The target was a DUF4224 domain-containing protein from Xanthomonadales, possibly one domain of the full protein.

Target sequence: MSALLTPDDLQALTHKRQPAAQIRELRRMGLQPIVRADGTPAITWDAVNARMQGQAAKPRPQLNLRAFQKAG

Starting nanobody (VHH), numbered sequentially along the chain: QVQLQESGGGLVQAGDSLRLSCTTSGSSPDINLIGWFRQAPGEEREFGASILWTGSPNYADSVKGRFTISRDNAKNTVYLQMNSLKAEDTAVYYCAALGFDRRLSLFDLNYWGQGTQVTVSS

Computed backbone of the complex, before any changes:
């Protein structure tokens, strides 16, 4: 699903009410929101879920993970 | 450390229902989002459903209308009710959590369970 996060979803995810603060928190999470003309962030659930998946440690020892989890 | 444990997987027939559970334990960072992901043999892991700490759910198109995600904060548990199961739902199902520390801006964000197998035979 490529639905956008609603304003309530953005507030729940970022714990911020103001659009500028929401944008900062999304970027800190490694997300790249699009900024609408009114200054509000737009981001899809696909992007949020992909970011969660791409930073995940493997369910087993982290050493089984390749490029994403071999930081250090 | 947060630990996630899945349960409720098994072998069922097409059209059946299963309920998966994801229980969090250990140290208690803020958990903003818990999701269910699945990986079929030979496929990439894909999103199924997720739920914000406020209870707002989100679903992949492939499961929308058939799966329902919910949470019981008193039990630190997120549930995935899977109805009208199809053979293509066969996969290992993982729960994952996004943790967030607002004060420290630390994003050790991804916690994953070990997975539970769901097999749907026709």
């Amino acid at each position: 699903m490529s639905a956008l996060l609603t304003p309530d979803d953005l507030q729940a995810l970022t714990h911020k009410r103001q659009p500028a603060a929401q944008i900062r928190e999304l970027r800190r999470m490694g997300l790249q929101p699009i900024v609408r003309a009114d200054g509000t962030p737009a981001i899809t659930w696909d992007a949020v879920n992909a970011r969660m998946q791409g930073q995940a440690a493997k369910p087993r020892p982290q050493l089984n993970l390749r490029a994403f989890q071999k930081a250090g | 450390q947060v630990q996630l444990q899945e349960s409720g997987g098994g072998l069922v027939q097409a059209g059946d229902s299963l309920r998966l559970s994801c229980t969090t334990s250990g140290s208690s960072p803020d958990i903003n989002l818990i999701g269910w992901f699945r990986q079929a043999p030979g496929e990439e892991r894909e999103f199924g459903a997720s739920i914000l700490w406020t209870g707002s759910p989100n679903y992949a198109d492939s499961v929308k209308g058939r799966f329902t995600i919910s949470r019981d904060n008193a039990k630190n548990t997120v549930y995935l009710q899977m109805n009208s199961l199809k053979a293509e739902d066969t996969a290992v199902y993982y729960c994952a959590a996004l943790g967030f520390d607002r004060r420290l801006s630390l994003f050790d964000l991804n916690y994953w369970g070990q997975g539970t197998q769901v097999t749907v035979s026709s």

All structures and changes in binding reported here were predicted by computation, and none was measured.

The first design introduced S50G+Y59N+F100E+L109F into the starting nanobody. Binder Ser50 had grazed target Trp45 and Asn49, Phe100 had rested against target His15, and Tyr59 and Leu109 had made no stable contact. The calculation disfavored the combination. The binder docked differently, with Glu100 forming a salt bridge to target Arg28, Phe109 meeting target Met52 and Gln55, and the Asn59 backbone hydrogen bonding to target Asn49. These contacts apparently did not compensate for leaving the original arrangement.

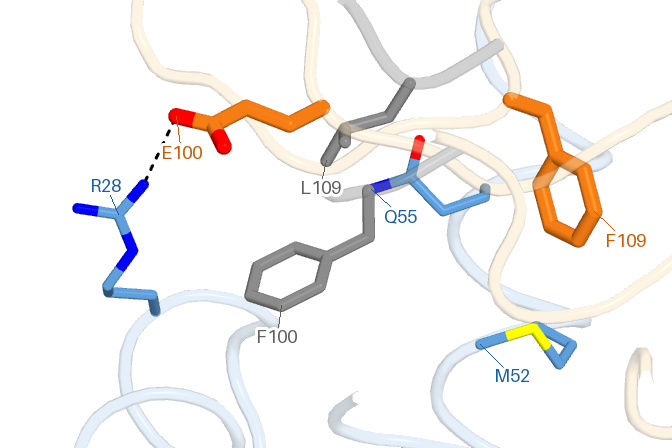
F100E and L109F near target Arg28, Met52 and Gln55, with the old binder laid onto the new pose (old side chains gray, new ones orange, target residues blue). The close-ups each come from a single predicted structure, whose polar contacts are dashed; the text follows the consensus of the predictions, so the two can differ.

N32P+Y59K+A97V was tested next. Binder Asn32, in CDR1, had hydrogen bonded to target His15 and the Leu13 backbone, Ala97 had lightly touched target Met52, and Tyr59 had no steady partner. Predicted binding was essentially unchanged, and the starting nanobody remained the current lead. Pro32 lay against target Leu13 without those hydrogen bonds, while the Val97 backbone bonded to target Gln55. The shifted pose added packing elsewhere but lost bonds from binder Ser56 and Asn110, so gains and losses may have cancelled.

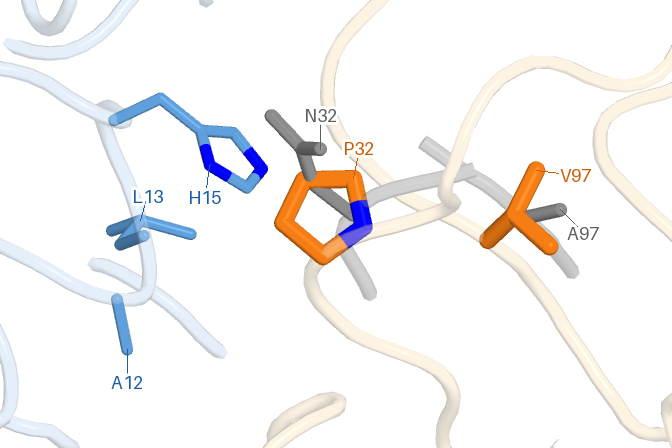
N32P and A97V, shown with target Ala12, Leu13 and His15.

In L33V+Y59Q+F100G+F107Y, binder Leu33 had contacted target Trp45 and Met52, Phe100 target His15, and Phe107 target Arg28, while Tyr59 had been free. The modelled interaction got weaker. Tyr107 stayed against target Arg28, but Val33 no longer reached target Trp45, Gly100 made no contact, and binder Asn32 lost its bond to the target Leu13 backbone. Shrinking two hydrophobic side chains probably cost more than was recovered by new contacts from binder Leu98 and Asp108.

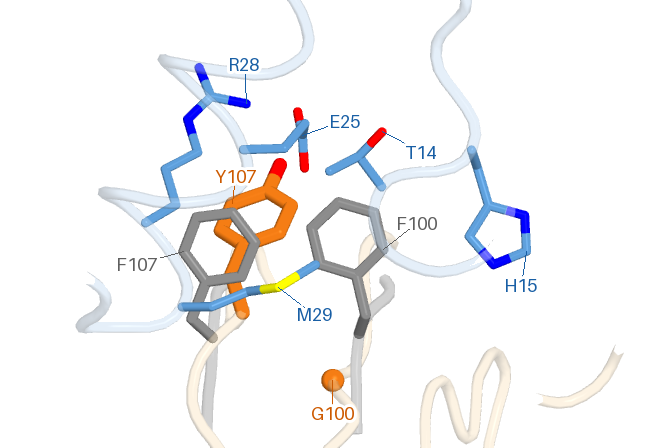
F107Y and F100G beside target His15, Glu25, Arg28 and Met29.

T54K+F100E+S105T replaced binder residues that had touched target Ala12, His15 and Arg28, respectively, the last through a hydrogen bond. It was predicted to impair binding. Lys54 and Thr105 found no lasting partners, and Glu100 only brushed target His15 and Arg28. The loss of all three original interactions was the likely cause, despite a new bond from binder Trp53 to target His15.

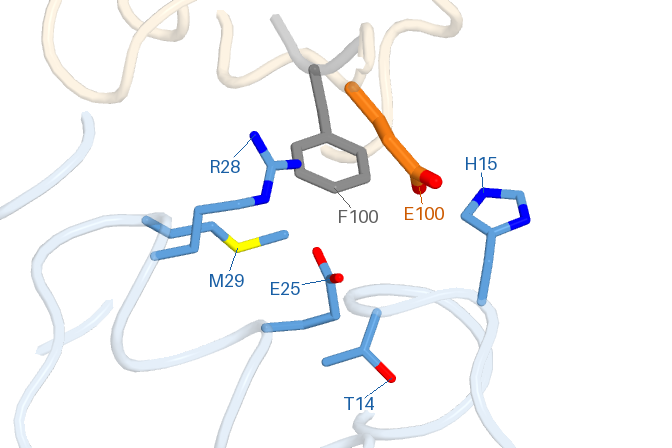
F100E with target His15, Glu25 and Arg28.

The next design was S50I+A97F+L109A. Binder Ser50 had sat at the edge of target Trp45 and Asn49, Ala97 just within reach of target Met52, and Leu109 out of steady contact. The result was a predicted loss. No reliable binding geometry emerged, so new contacts could not be assigned. Bulky residues at two formerly small positions may have crowded the binding face.

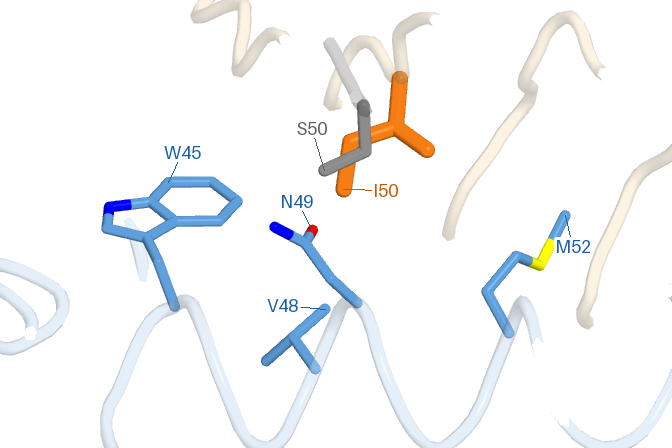
S50I beside target Trp45, Val48, Asn49 and Met52.

G35N+Y59E+F100S+N110A touched all three CDRs. Binder Gly35 had skimmed target Met52, Asn110 had hydrogen bonded to that residue's backbone, Phe100 had leaned on target His15, and Tyr59 had lacked a partner. This set was disfavored by the calculation, and its placement on the target was uncertain. Removing both an aromatic ring and a hydrogen-bonding side chain was a plausible cause, although no substitution could be singled out.

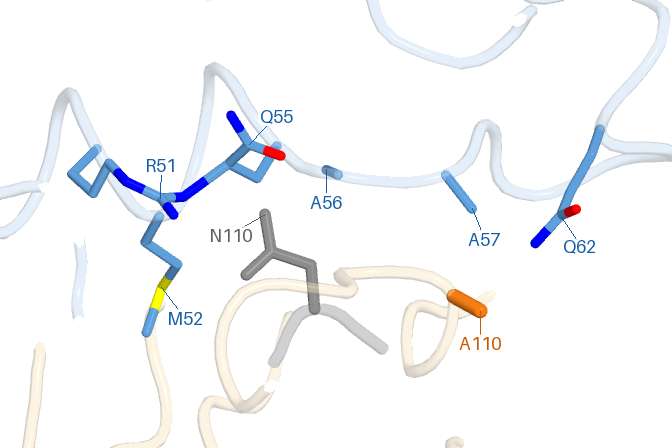
N110A near target Arg51, Met52 and Gln55, with the variant laid onto the earlier design's pose.

F107K altered only the CDR3 ring that had lain against target Arg28. It was predicted to improve binding and became the current lead. Lys107 itself made just a glancing contact with target Arg51, but the pose shifted and binder Asn110 gained a hydrogen bond to the target Arg51 backbone. Since lysine formed no evident attractive interaction, the benefit probably came from letting the loop settle differently.

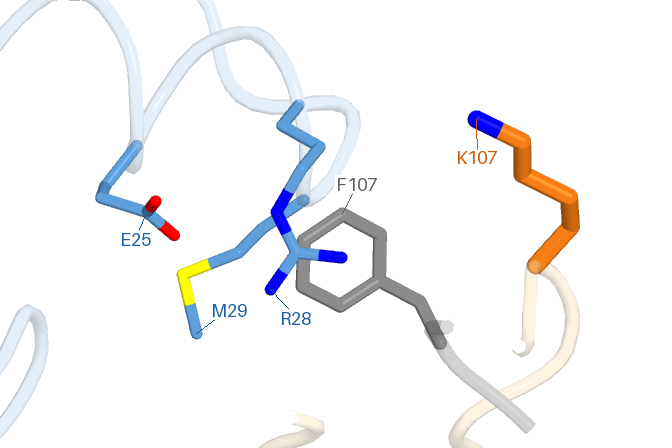
F107K with target Glu25, Arg28 and Met29.

N32R+L33I+F100Y+D108A was built on that lead. Binder Asn32 had engaged target Leu13 and His15, Leu33 target Trp45 and Met52, and Phe100 target His15, whereas Asp108 had held no stable contact. The modelled interaction got stronger, and this design became the current lead.

In the shifted pose, Arg32 formed a salt bridge with target Glu25, bonded to the backbone of target Leu13 and Thr14, and lay along target His15 and Met29, although it came close to the like charge of target Arg28. Ile33 extended its hydrophobic contacts to target Leu13 and Val48. Tyr100 hydrogen bonded to target Glu25 and Arg28, and Ala108 met target Met29 while its backbone bonded to target Arg51. The gain could not be apportioned, but the set appeared to suit a surface where charged groups border nonpolar ones.

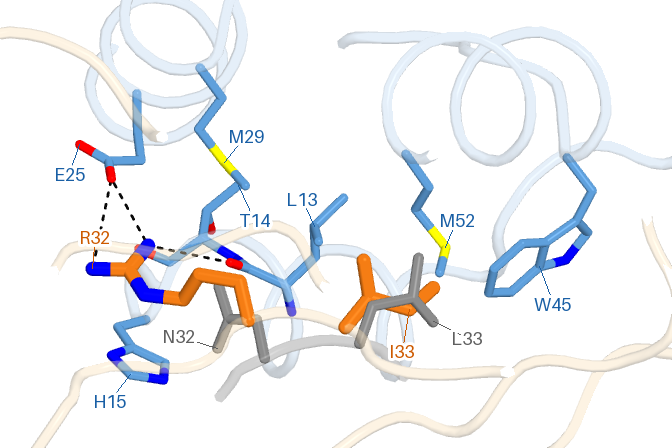
N32R and L33I among target Leu13, Thr14, His15, Glu25, Trp45 and Met52.

R32K+I34L+L52P+Y100E followed. Binder Arg32 and Tyr100 had both bonded to target Glu25, Ile34 had grazed target Met52, and Leu52 had nestled among target Asp9, Ala12, Leu13 and Trp45. A large loss was predicted, with no dependable model of the complex. Lysine offers fewer hydrogen-bond donors than arginine, glutamate could repel target Glu25, and proline could distort CDR2, so several explanations remained open.

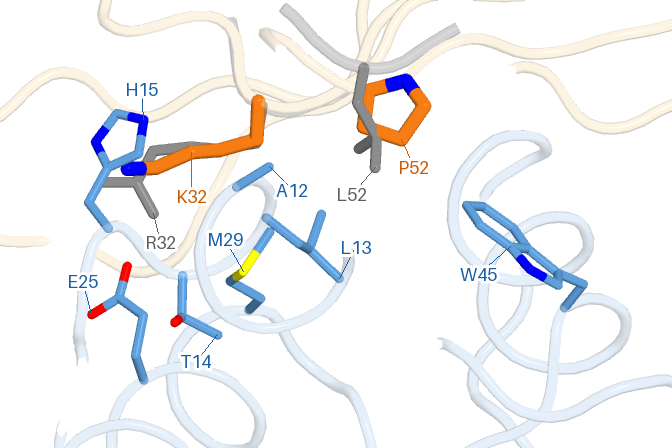
R32K and L52P near target Ala12, Leu13, Glu25 and Trp45, with the variant laid onto the earlier design's pose.

L52W enlarged the CDR2 residue seated among target Asp9, Ala12, Leu13 and Trp45. The calculation strongly disfavored it. Trp52 kept those neighbors, reached target Leu5 and hydrogen bonded to target Asp9. However, binder Trp53 lost contact with target Ala12, and binder Asn58 lost its bond to target Asn49. The indole was probably too large for the site and displaced the surrounding loop, even though its own contacts increased.

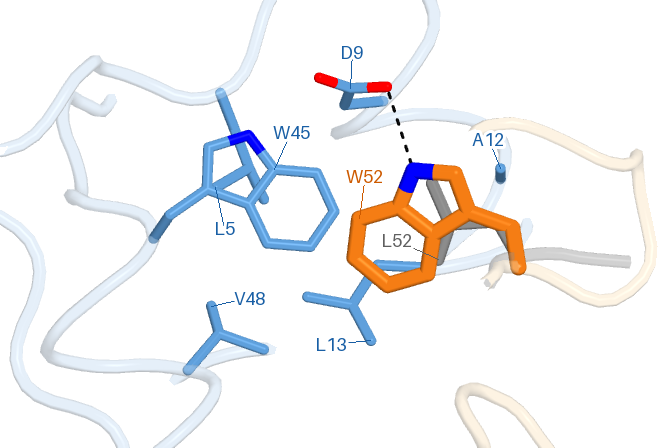
L52W with target Leu5, Asp9, Ala12, Leu13 and Trp45.

N110T replaced a CDR3 asparagine that had hydrogen bonded to target Arg51 and the backbone of target Arg51 and Met52. Predicted binding stayed about level, and the current lead was retained. Thr110 still bonded to target Arg51 and the Met52 backbone, and added packing against target Met52 and bonds to the backbone beyond it. Its hydroxyl appeared to be an adequate replacement for the amide.

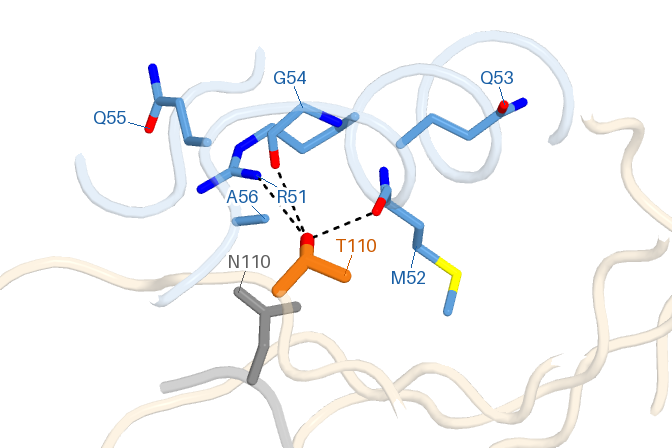
N110T alongside target Arg51, Met52, Gly54 and Gln55.

In I33F+I34L+T54Y+Y100F, binder Ile33 had been surrounded by target Leu13, Trp45, Val48 and Met52, and Tyr100 had bonded to target Glu25 and Arg28. Ile34 and Thr54 had only brushed target Met52 and Ala12, respectively. The modelled interaction got much weaker. Phe33 lost target Leu13, while Phe100 remained against target Arg28 and Met29 but had no hydroxyl for bonding. Binder Ser56 and Asn58 also lost their hydrogen bonds. A poorer hydrophobic fit and the missing polar contacts may both have contributed.

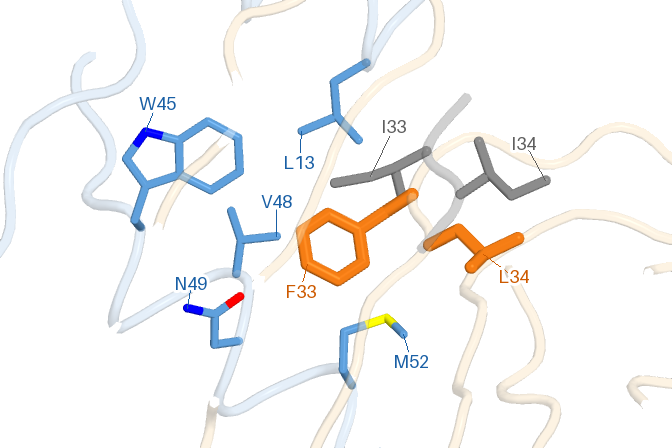
I33F and I34L with target Leu13, Trp45, Val48 and Met52.

W53G+L109Y+N110T came next. Binder Trp53 had rested on target Ala12, Leu109 had no steady partner, and Asn110 had bonded to target Arg51 and Met52. The calculation favored this design, which became the current lead. Gly53 made no contact, Tyr109 grazed target Arg51, and Thr110 both touched target Met52 and bonded to its backbone. As the pose shifted, binder Thr54 regained its packing against target Ala12. N110T alone had been neutral, so the gain presumably required at least one of the other substitutions, perhaps through a better seating of CDR2.

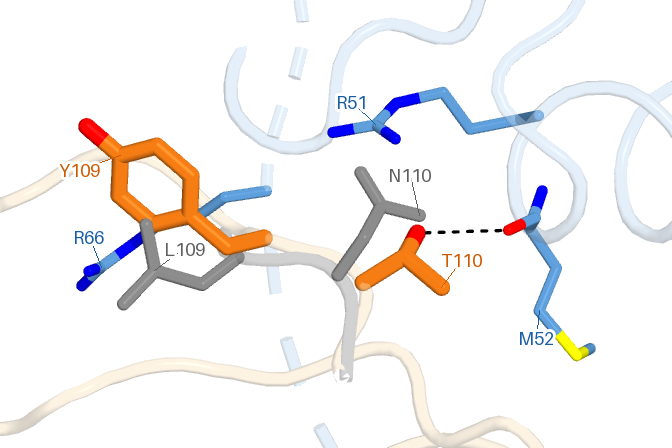
N110T and L109Y near target Arg51 and Met52, with the old binder laid onto the new pose.

S50N changed a CDR2 serine that by then hydrogen bonded to target Asn49. It was predicted to impair binding. Asn50 preserved the bond and binder Asn58 gained one to target Trp45, but the pose moved, separating binder Ile33 from target Val48 and breaking the bond between binder Tyr100 and target Arg28. The larger side chain likely disturbed the fit, in line with the earlier design containing Ile50.

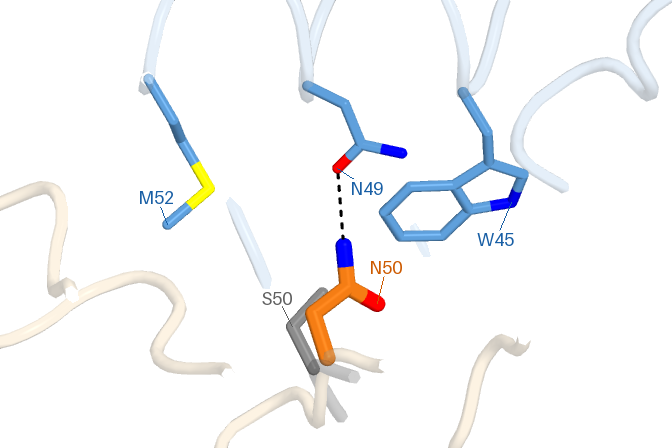
S50N beside target Trp45, Asn49 and Met52.

The following design carried D30E+L98T+A108T+Y109L. Binder Leu98 and Ala108 had each contacted target Met29 and Arg51, while Asp30 and Tyr109 had lightly touched target His15 and Arg51, respectively. The outcome was a large predicted loss. Thr98 contacted target Met52 instead, and Thr108 stayed by target Met29 but bonded to the target Arg28 backbone in place of Arg51. Binder Arg32 lost its salt bridge to target Glu25 and its contact with target Met29. Placing polar, branched residues by this methionine may have caused the rearrangement.

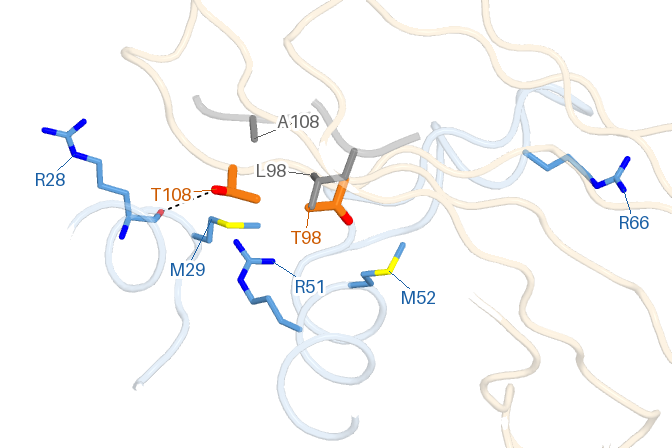
A108T and L98T with target Arg28, Met29, Arg51 and Met52.

Y109R exchanged a CDR3 tyrosine that had made only marginal contact with target Arg51. The calculation showed no clear preference, and the current lead was kept. Arg109 was equally peripheral despite a shift in pose, suggesting that the aromatic ring contributed little directly.

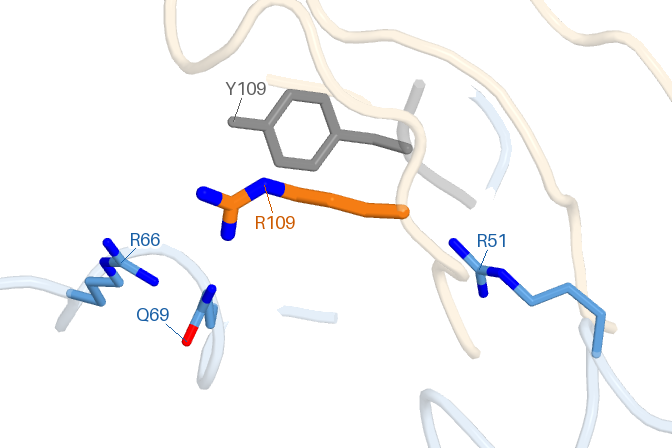
Y109R near target Arg51, Arg66 and Gln69.

In I34V+P57L+S105G, binder Ile34 had skimmed target Met52, Pro57 had skimmed target Trp45, and Ser105 had no lasting contact. The modelled interaction got weaker. The new residues contacted little or nothing, and although binder Tyr109 reached target Gln55, Ala56 and Ala57, binder Ile33 lost target Val48 and the backbone of framework Arg45 lost its bond to target Gln53. The effect was probably indirect, through altered loop shape or flexibility.

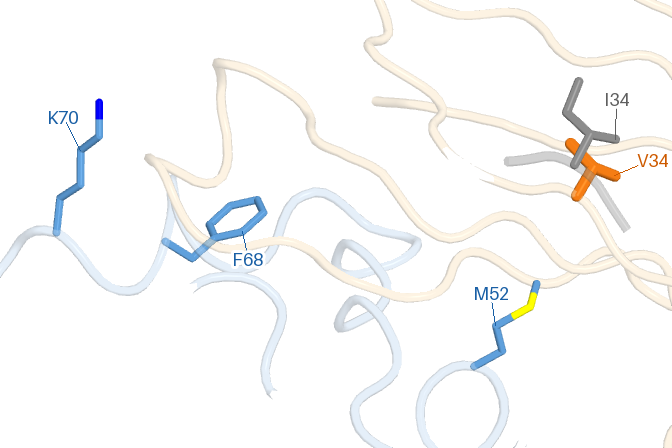
I34V with target Met52, Phe68 and Lys70.

The best design overall therefore carried N32R+L33I+W53G+F100Y+F107K+D108A+L109Y+N110T. It was predicted to bind far better than the starting nanobody, with a confidently modelled interface.

Final sequence: QVQLQESGGGLVQAGDSLRLSCTTSGSSPDIRIIGWFRQAPGEEREFGASILGTGSPNYADSVKGRFTISRDNAKNTVYLQMNSLKAEDTAVYYCAALGYDRRLSLKAYTYWGQGTQVTVSS

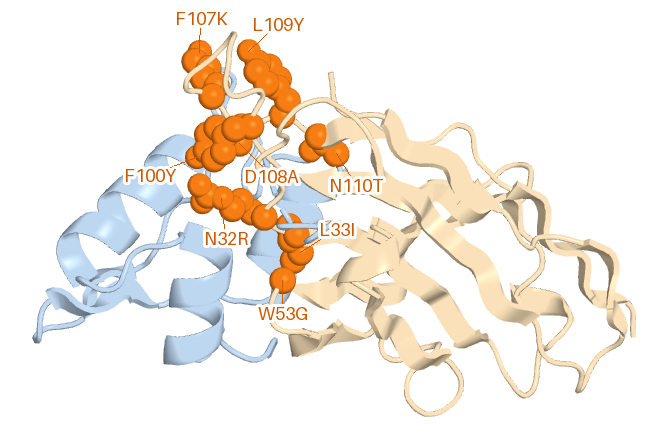
The whole final complex, with the target pale blue, the binder pale orange and side chains that differ from the start as orange spheres.

Taken together, the predictions favored medium-sized aliphatic residues against the target's hydrophobic helical surface: binder Ile33 at target Leu13, Trp45, Val48 and Met52, and binder Leu52 at target Ala12, Leu13 and Trp45. Around target Glu25, Arg28 and Met29, they favored side chains that both pack and hydrogen bond, namely Arg32 and Tyr100, supported by nonpolar Leu98 and small Ala108. Most of these preferences were inferred from combined substitutions. Small polar binder residues completed the interface, with Ser50 and Asn58 bonding to target Asn49, Ser56 to target Asp9, and threonine or asparagine at 110 to the target Met52 backbone. Framework Phe37, Arg45, Phe47 and Trp112 covered the target helix from Asn49 to Gln53.

Lysine was favored over phenylalanine at binder position 107, while position 109 tolerated tyrosine or arginine and the tryptophan at 53 was dispensable in combination. The clearest substitutions to avoid were tryptophan at 52 and asparagine at 50. Every design with glutamate, glycine or serine at 100 was also disfavored, as were those with valine or phenylalanine at 33. Added contacts did not yield a predicted gain when they came at the expense of the existing fit.